Client: A glutamate stands out at this site, a charged residue on a strand close to isoleucines and a loop tyrosine. The target is an SH3 domain-containing protein from Streptomyces, possibly just one domain of it, and the binder is a nanobody.

Target sequence: MTKRSRPAAAAGLALGAALSLLGTAGTAEAAPAGTNGHATTVQAHSNLRDAPRTNSRIWGTTTKVTEAGVECYTRGQRVTAGGYTTDVWYLGTVIDYDIGHIYNNVWMWGGNVNVGADPAPGIPAC

Starting nanobody: QVQLQESGGGLVQAGGSLRLSCAASGNTRSIRSMGWYRQAPGKEREFVAAIFWNGNTLYADSVKGRFTISRDNAKNTVYLQMNSLKPEDTAVYYCASLTQGYWGQGTQVTVSS

Backbone model:
């Protein structure tokens, strides 16, 4: 279910004071069989970032609705875009089929992630 | 839920070939992009190859030209054809979903010189 009515990808410069312990254990090394990752999609024109705030490095920007998996969420910068407001950000993996690229350990603003509510039930806090 | 089971590992001499299989069972219609990872003793797990939902593939530089990933959707099975094997390819090989957190239990590949 899509939460925003407009792309949030053109986020401008904003200074966030959010410090988060990003002790991510790297890529999907969770136990075998089905207990990790939440399969979803991320909206077109979504920035894939190195931190849960808009003044962070952008690793890439989606051009279409794109395969994603979410590991966990955190509360970071509160952003309003396309009539939707949330401070929930998701850490996960995004697959760009067209260029054959895997974005590991990227932050996605919750308004761009098609998981329903923010935070989505069943996704743990980081 | 999805269960992944690797097979086809074993002992092989350098220059030889092996074909790994990853059979999926359970809710297999939910499976999207898949890949292979490997872990040698004392090292972190590393990416080997992926086959994406649209059929495109991606390979680590260390295996490009020697390994081929493929998928048979009718059998819910992903394959890794490993040719021109080297001792440095020795590892436990894991099949995994790229975005869904499913992992197999691993299969040992040992390449002797």
């Amino acid at each position: 279910m899509t939460k925003r009515s407009r792309p949030a990808a053109a986020a401008g410069l904003a200074l966030g004071a959010a410090l988060s312990l990003l002790g991510t254990a790297g890529t999907a090394e969770a136990a075998p069989a089905g207990t990790n990752g939440h399969a979803t999609t991320v909206q077109a024109h979504s920035n894939l970032r190195d931190a849960p705030r808009t003044n962070s490095r952008i690793w890439g920007t989606t051009t279409k609705v794109t395969e994603a998996g979410v590991e966990c969420y955190t509360r970071g910068q509160r952003v309003t875009a396309g009539g939707y407001t949330t401070d929930v950000w998701y850490l996960g993996t995004v697959i760009d089929y067209d260029i054959g690229h895997i974005y590991n350990n990227v932050w996605m603003w919750g308004g761009n992630v098609n998981v329903g509510a923010d935070p989505a039930p069943g996704i743990p806090a980081c | 839920q999805v269960q992944l089971q690797e097979s086809g590992g074993g002992l092989v001499q350098a220059g030889g070939s092996l074909r790994l299989s990853c059979a999926a069972s359970g809710n297999t219609r939910s499976i999207r992009s898949m890949g292979w990872y490997r872990q040698a003793p004392g090292k972190e797990r590393e990416f080997v190859a992926a086959i994406f939902w649209n059929g495109n593939t991606l390979y680590a530089d260390s295996v490009k030209g020697r390994f081929t990933i493929s998928r048979d959707n009718a059998k819910n099975t992903v394959y890794l054809q490993m040719n021109s094997l080297k001792p440095e390819d020795t590892a436990v090989y894991y099949c995994a979903s790229l975005t869904q957190g499913y992992w197999g239990q691993g299969t040992q590949v040992t390449v002797s010189s």

How do they meet?

Consultant: The structures are predictions, and every verdict on binding is computed from them rather than measured. Numbering runs sequentially along each chain, without an antibody scheme. The binder's CDR1 meets that glutamate, Glu67. CDR2 covers the target's Tyr97 loop and nearby Ile95 and Ile102, while CDR3 reaches Glu67, both isoleucines and the stretch from Asn36 to Ala39.

Client: The first trial swaps the binder's Ser33 to Thr. This CDR1 serine hydrogen-bonds to the target's Glu67 through both backbone and side chain. What happens?

Consultant: Predicted binding is much weaker, and no reliable pose emerges. Threonine keeps the hydroxyl, so its extra methyl may crowd the site or turn that hydroxyl away. The starting design remains the baseline.

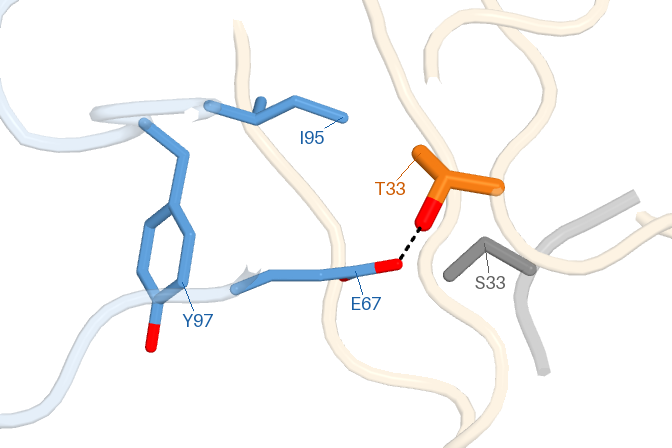
Ser33 to Thr near the target's Glu67, Ile95 and Tyr97, with the old side chain gray, the new one orange and target residues blue. The close-ups each come from a single predicted structure, whose polar contacts are dashed; a bond that most other predictions lack is treated as absent in the text.

Client: What about Arg32 to Gly, also in CDR1? The arginine rests against the target's Glu67.

Consultant: Predicted affinity decreases, so the baseline stays. Glycine only grazes Glu67 and the pose moves, with the binder's Gln100 gaining a backbone hydrogen bond to the target's Gly37. That gain apparently cannot replace a long, positive side chain beside the acid.

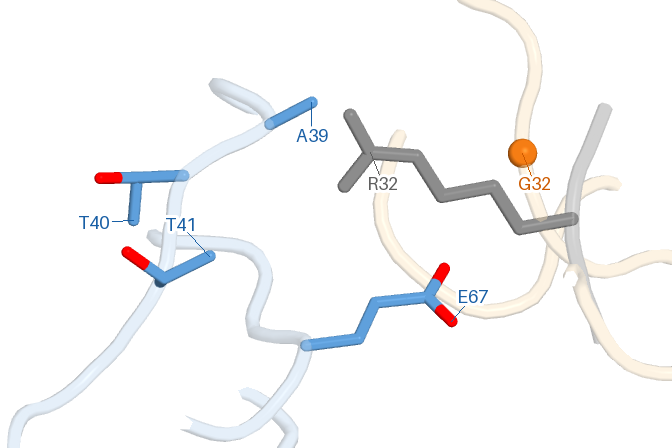
Arg32 to Gly, with the target's Ala39, Thr40, Thr41 and Glu67.

Client: In CDR3, the binder's Gln100 lies against the target's Ala39. How does Gln100 to Ala fare?

Consultant: Predicted affinity increases greatly, and this becomes the baseline. Alanine just brushes the target's Gly37 and Ala39, so new contacts don't explain the gain. Perhaps a small side chain lets CDR3 settle more comfortably against this stretch.

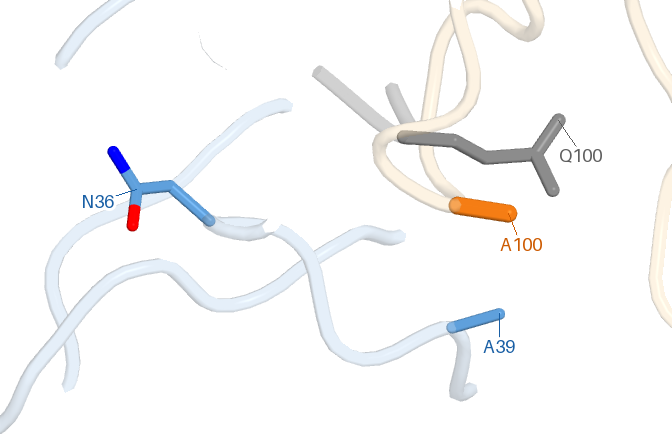
Gln100 to Ala beside the target's Asn36 and Ala39.

Client: Next door, the binder's Thr99 hydrogen-bonds to the target's Glu67 and packs against Glu67, Ala68, Gly69 and Ile95. What does Thr99 to Leu do?

Consultant: It is predicted to be severely damaging, with no dependable placement of the binder. Leucine has no hydroxyl for Glu67 and is probably too bulky to lie so close to the strand. Threonine stays.

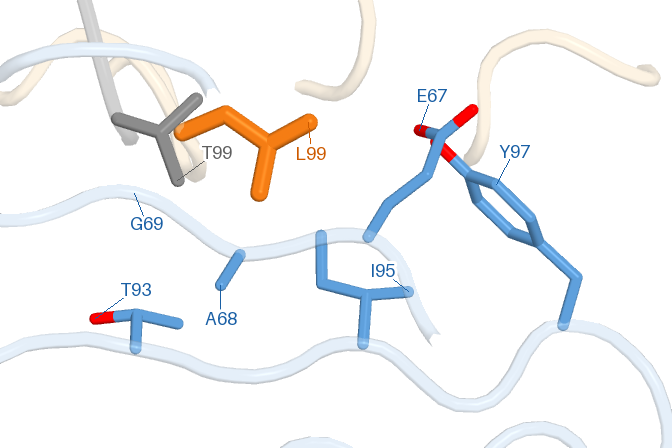
Thr99 to Leu among the target's Glu67, Ala68, Gly69, Thr93, Ile95 and Tyr97.

Client: And Thr99 to Lys, which puts a positive charge where the hydroxyl meets Glu67?

Consultant: The predicted effect is strongly negative, and again the pose is uncertain. Lysine could pair with a glutamate in principle, but its long chain seems ill suited to a spot filled by a short residue. The baseline holds.

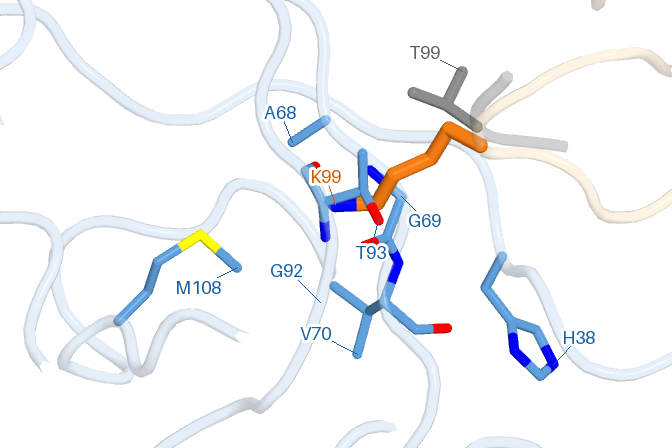
Thr99 to Lys laid onto the earlier design's pose, near the target's His38, Ala68, Gly69, Val70 and Thr93.

Client: The binder's Leu98, in CDR3, sits against the target's Ile95 and Ile102. Suppose we swap Leu98 to His?

Consultant: Predicted binding becomes far weaker, without a trustworthy complex to inspect. The two isoleucines offer a greasy surface, and a polar ring is probably a poor substitute for leucine there. We keep Leu98.

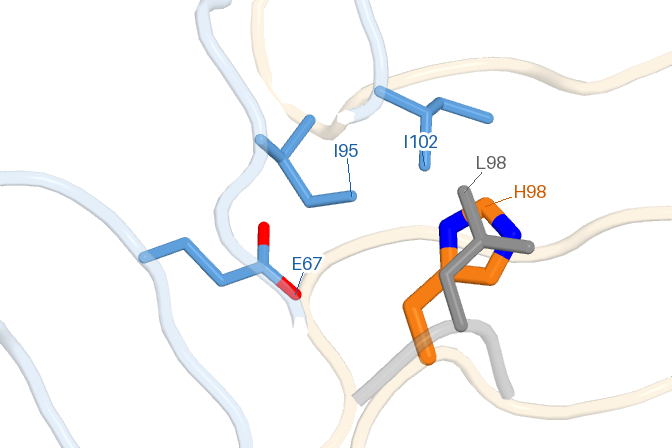
Leu98 to His laid onto the earlier design's pose, with the target's Glu67, Ile95 and Ile102.

Client: In CDR2, Asn56 donates a hydrogen bond to the backbone of the target's Tyr97. What comes of Asn56 to Arg?

Consultant: This swap is predicted to be advantageous, and it joins Ala100 in the baseline. The pose adjusts, and arginine hydrogen-bonds to the backbone of the target's Tyr97 and Asp98 while lying along its Ile99 and Gly100. Greater reach and several donor groups likely let it hold more of the loop.

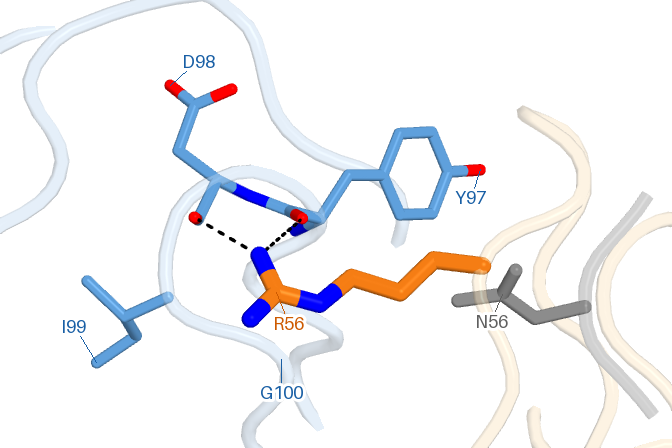
Asn56 to Arg against the target's Tyr97, Asp98, Ile99 and Gly100.

Client: Back at the binder's Thr99, with its bond to Glu67 and its packing along the strand, what about Thr99 to Ala?

Consultant: Predicted binding is weaker, so the swap is dropped. Alanine still touches the target's Glu67, Ala68 and Ile95, but the hydrogen bond and the Gly69 contact go, and the binder's Leu58 leaves the target's Ile102. A small residue seems to fit without doing all of threonine's work.

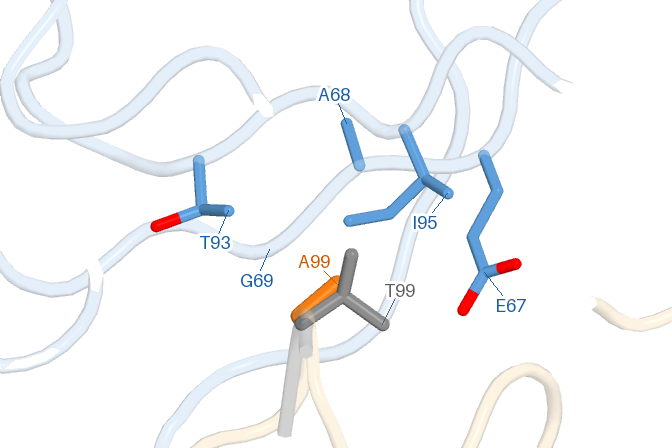
Thr99 to Ala, with the target's Glu67, Ala68, Gly69, Thr93 and Ile95.

Client: How about Arg32 to Thr, replacing the arginine that leans on the target's Glu67?

Consultant: Predicted affinity decreases sharply. Threonine makes its own hydrogen bond to Glu67, but the backbone bond from the binder's Ser33 to that glutamate disappears. Taken with the glycine result, this suggests that arginine's length or charge matters more than an added hydrogen bond. Arg32 stays.

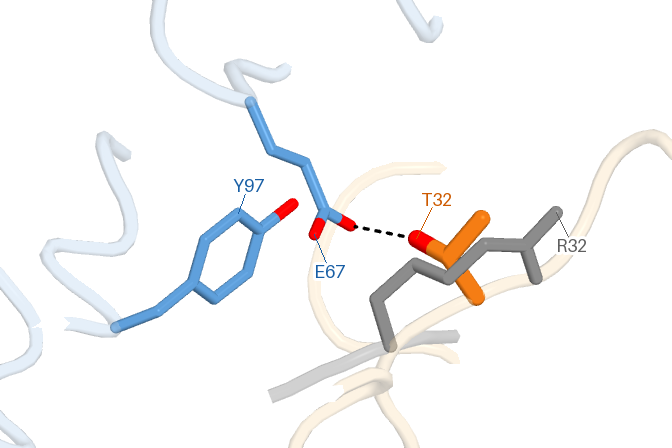
Arg32 to Thr near the target's Glu67 and Tyr97.

Client: Take Thr99 to Glu, in place of the hydroxyl that bonds to the target's Glu67. What is predicted?

Consultant: Much weaker predicted binding, and no convincing pose. The swap would put one acid beside another, and glutamate is also longer than threonine, so both repulsion and crowding are plausible. The baseline is unchanged.

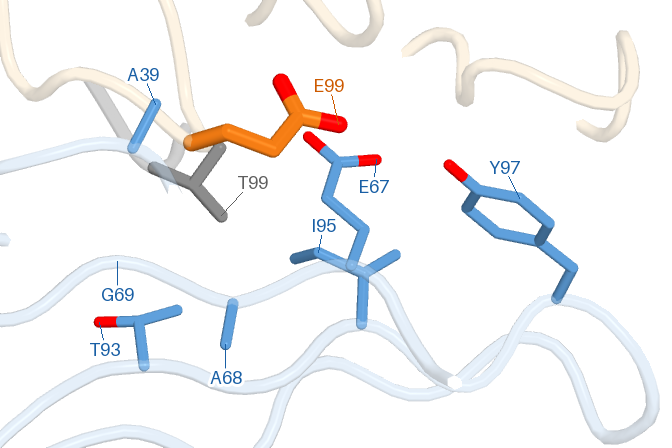
Thr99 to Glu laid onto the earlier design's pose, near the target's Glu67, Ala68, Gly69, Thr93 and Ile95.

Client: And the binder's Leu98 to Asp, where leucine covers the target's Ile95 and Ile102?

Consultant: That is predicted to be highly damaging, leaving the binder with no clear placement. Burying a charge against isoleucines is costly, and the target's Glu67 is nearby too. Like histidine, aspartate points to a need for nonpolar packing here, so leucine remains.

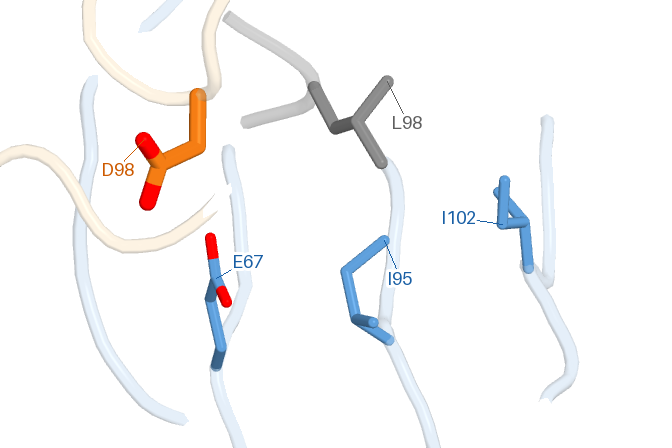
Leu98 to Asp laid onto the earlier design's pose, with the target's Glu67, Ile95 and Ile102.

Client: Ala50 in CDR2 makes only glancing contact with the target's Ile102. What does Ala50 to Arg give?

Consultant: A large decrease in predicted affinity, with no settled pose. Light contact need not mean spare room, and a big, charged side chain probably cannot fit beside that isoleucine. Alanine is kept.

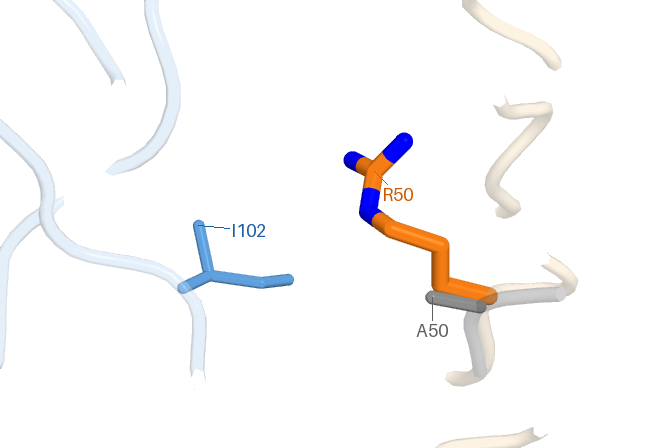
Ala50 to Arg laid onto the earlier design's pose, beside the target's Ile102.

Client: Thr99 to Val keeps the shape of the residue that packs on the strand and bonds to the target's Glu67. How does it do?

Consultant: The predicted effect is heavily negative, so threonine stays. Valine retains the packing on the target's Glu67, Ala68, Gly69 and Ile95 and adds Thr93, but loses the hydrogen bond. This is the clearest hint that the hydroxyl itself matters. Valine may cost more than alanine because it presses a methyl where the glutamate needs a polar partner.

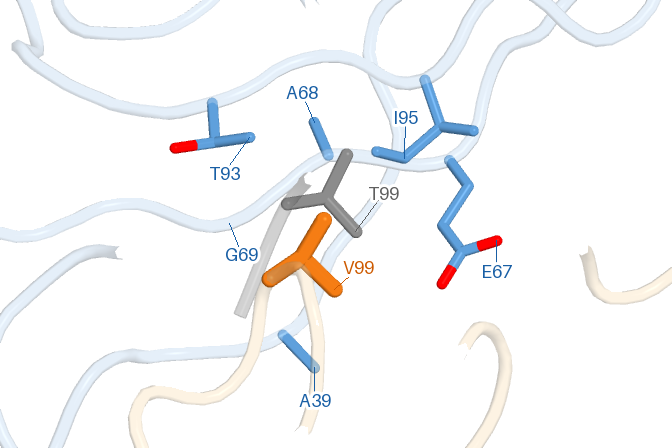
Thr99 to Val among the target's Ala39, Glu67, Ala68, Gly69, Thr93 and Ile95.

Client: The binder's Ala100 now skims the target's Thr35, Gly37, His38 and Ala39. What about Ala100 to Leu?

Consultant: Predicted binding is weaker, and alanine is retained. Leucine packs against the target's Gly37 and Ala39 and forms backbone hydrogen bonds with Asn36 and Gly37. However, the binder's Thr99 loses its Glu67 bond and Gly69 contact, and its Leu58 loses Ile102. As with glutamine, a larger residue seems to suit this spot less well, here perhaps by displacing its neighbor.

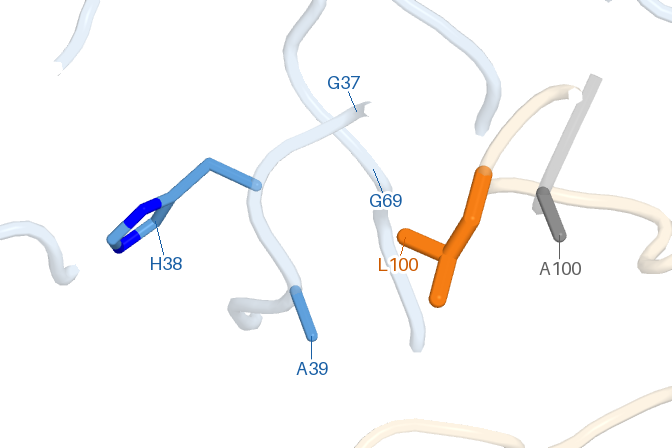
Ala100 to Leu, with the target's Gly37, His38, Ala39 and Gly69.

Client: Phe52 in CDR2 contacts the target's Ile95, Tyr97, Gly100 and Ile102. What follows from Phe52 to Glu?

Consultant: Predicted affinity decreases, so Phe52 stays. The pose shifts, and the new glutamate packs on Tyr97 and bonds to it through the backbone, but sits near the like-charged Glu67. The binder's Ser33 and Ala50 gain contacts with Tyr97, and its Tyr37 bonds to the target's Asn104. Meanwhile its Trp53 and Asn54 lose their packing on Tyr97, and Arg56 loses its bond there. The rearrangement apparently cannot make up for a ring that spans the hydrophobic patch.

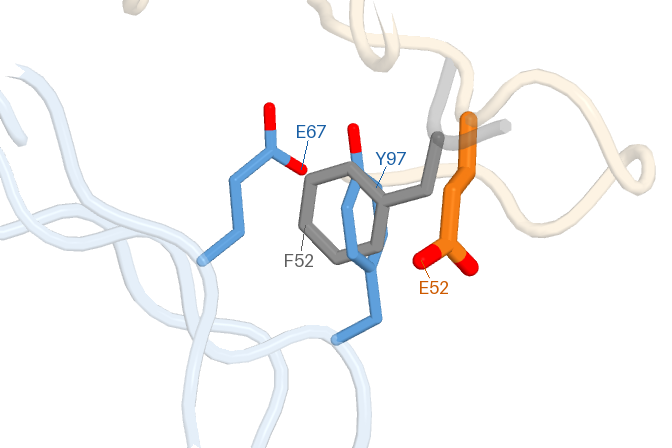
Phe52 to Glu, with the old binder laid onto the new pose, near the target's Glu67 and Tyr97.

Client: Leu58, also in CDR2, rests on the target's Ile102. How does Leu58 to Phe turn out?

Consultant: Predicted binding is far weaker, and no credible pose is found. Both residues are hydrophobic, so the likely trouble is fitting a wider, rigid ring. The baseline keeps leucine.

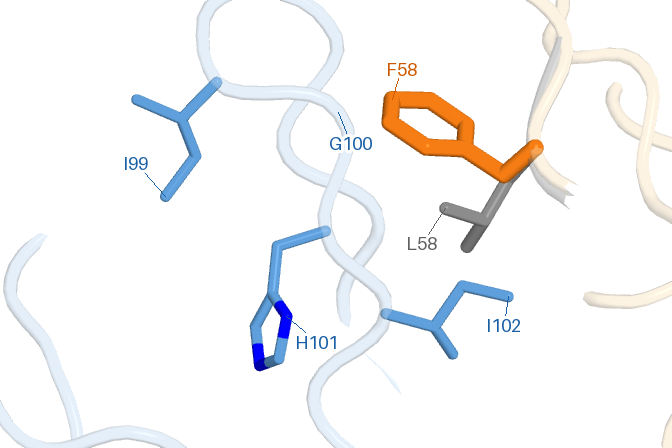
Leu58 to Phe laid onto the earlier design's pose, with the target's Ile99, Gly100, His101 and Ile102.

Client: Which design comes out best overall?

Consultant: The one carrying Gln100 to Ala and Asn56 to Arg. Its predicted binding is much stronger than the starting design's, and its interface is modelled with confidence.

Final nanobody: QVQLQESGGGLVQAGGSLRLSCAASGNTRSIRSMGWYRQAPGKEREFVAAIFWNGRTLYADSVKGRFTISRDNAKNTVYLQMNSLKPEDTAVYYCASLTAGYWGQGTQVTVSS

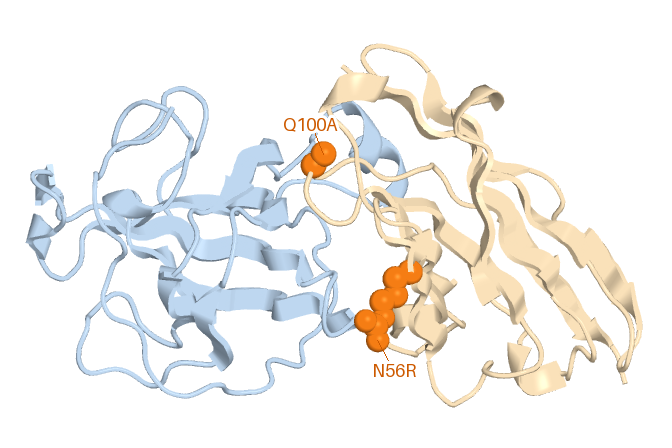
The whole final complex, with the target pale blue, the binder pale orange and the side chains that differ from the start as orange spheres.

Client: So what does this target want from a binder?

Consultant: Around the target's Glu67, the predictions favor the binder's long, positive Arg32 and two small hydroxyl residues, Ser33 and Thr99. Over the target's Ile95 and Ile102, they favor closely fitted nonpolar residues, the binder's Phe52, Leu58 and Leu98, with a small Ala50 alongside. Along the target's Tyr97 loop they favor a far-reaching donor, the binder's Arg56, and at binder position 100 they prefer alanine to glutamine or leucine.

They disfavor acids near Glu67, polar groups against the isoleucines, and extra bulk at binder positions 33, 50, 58, 99 and 100. Even lookalike swaps such as serine to threonine or threonine to valine are predicted to be costly, and new contacts tend not to pay when they come at the expense of the existing hydrogen bonds to Glu67.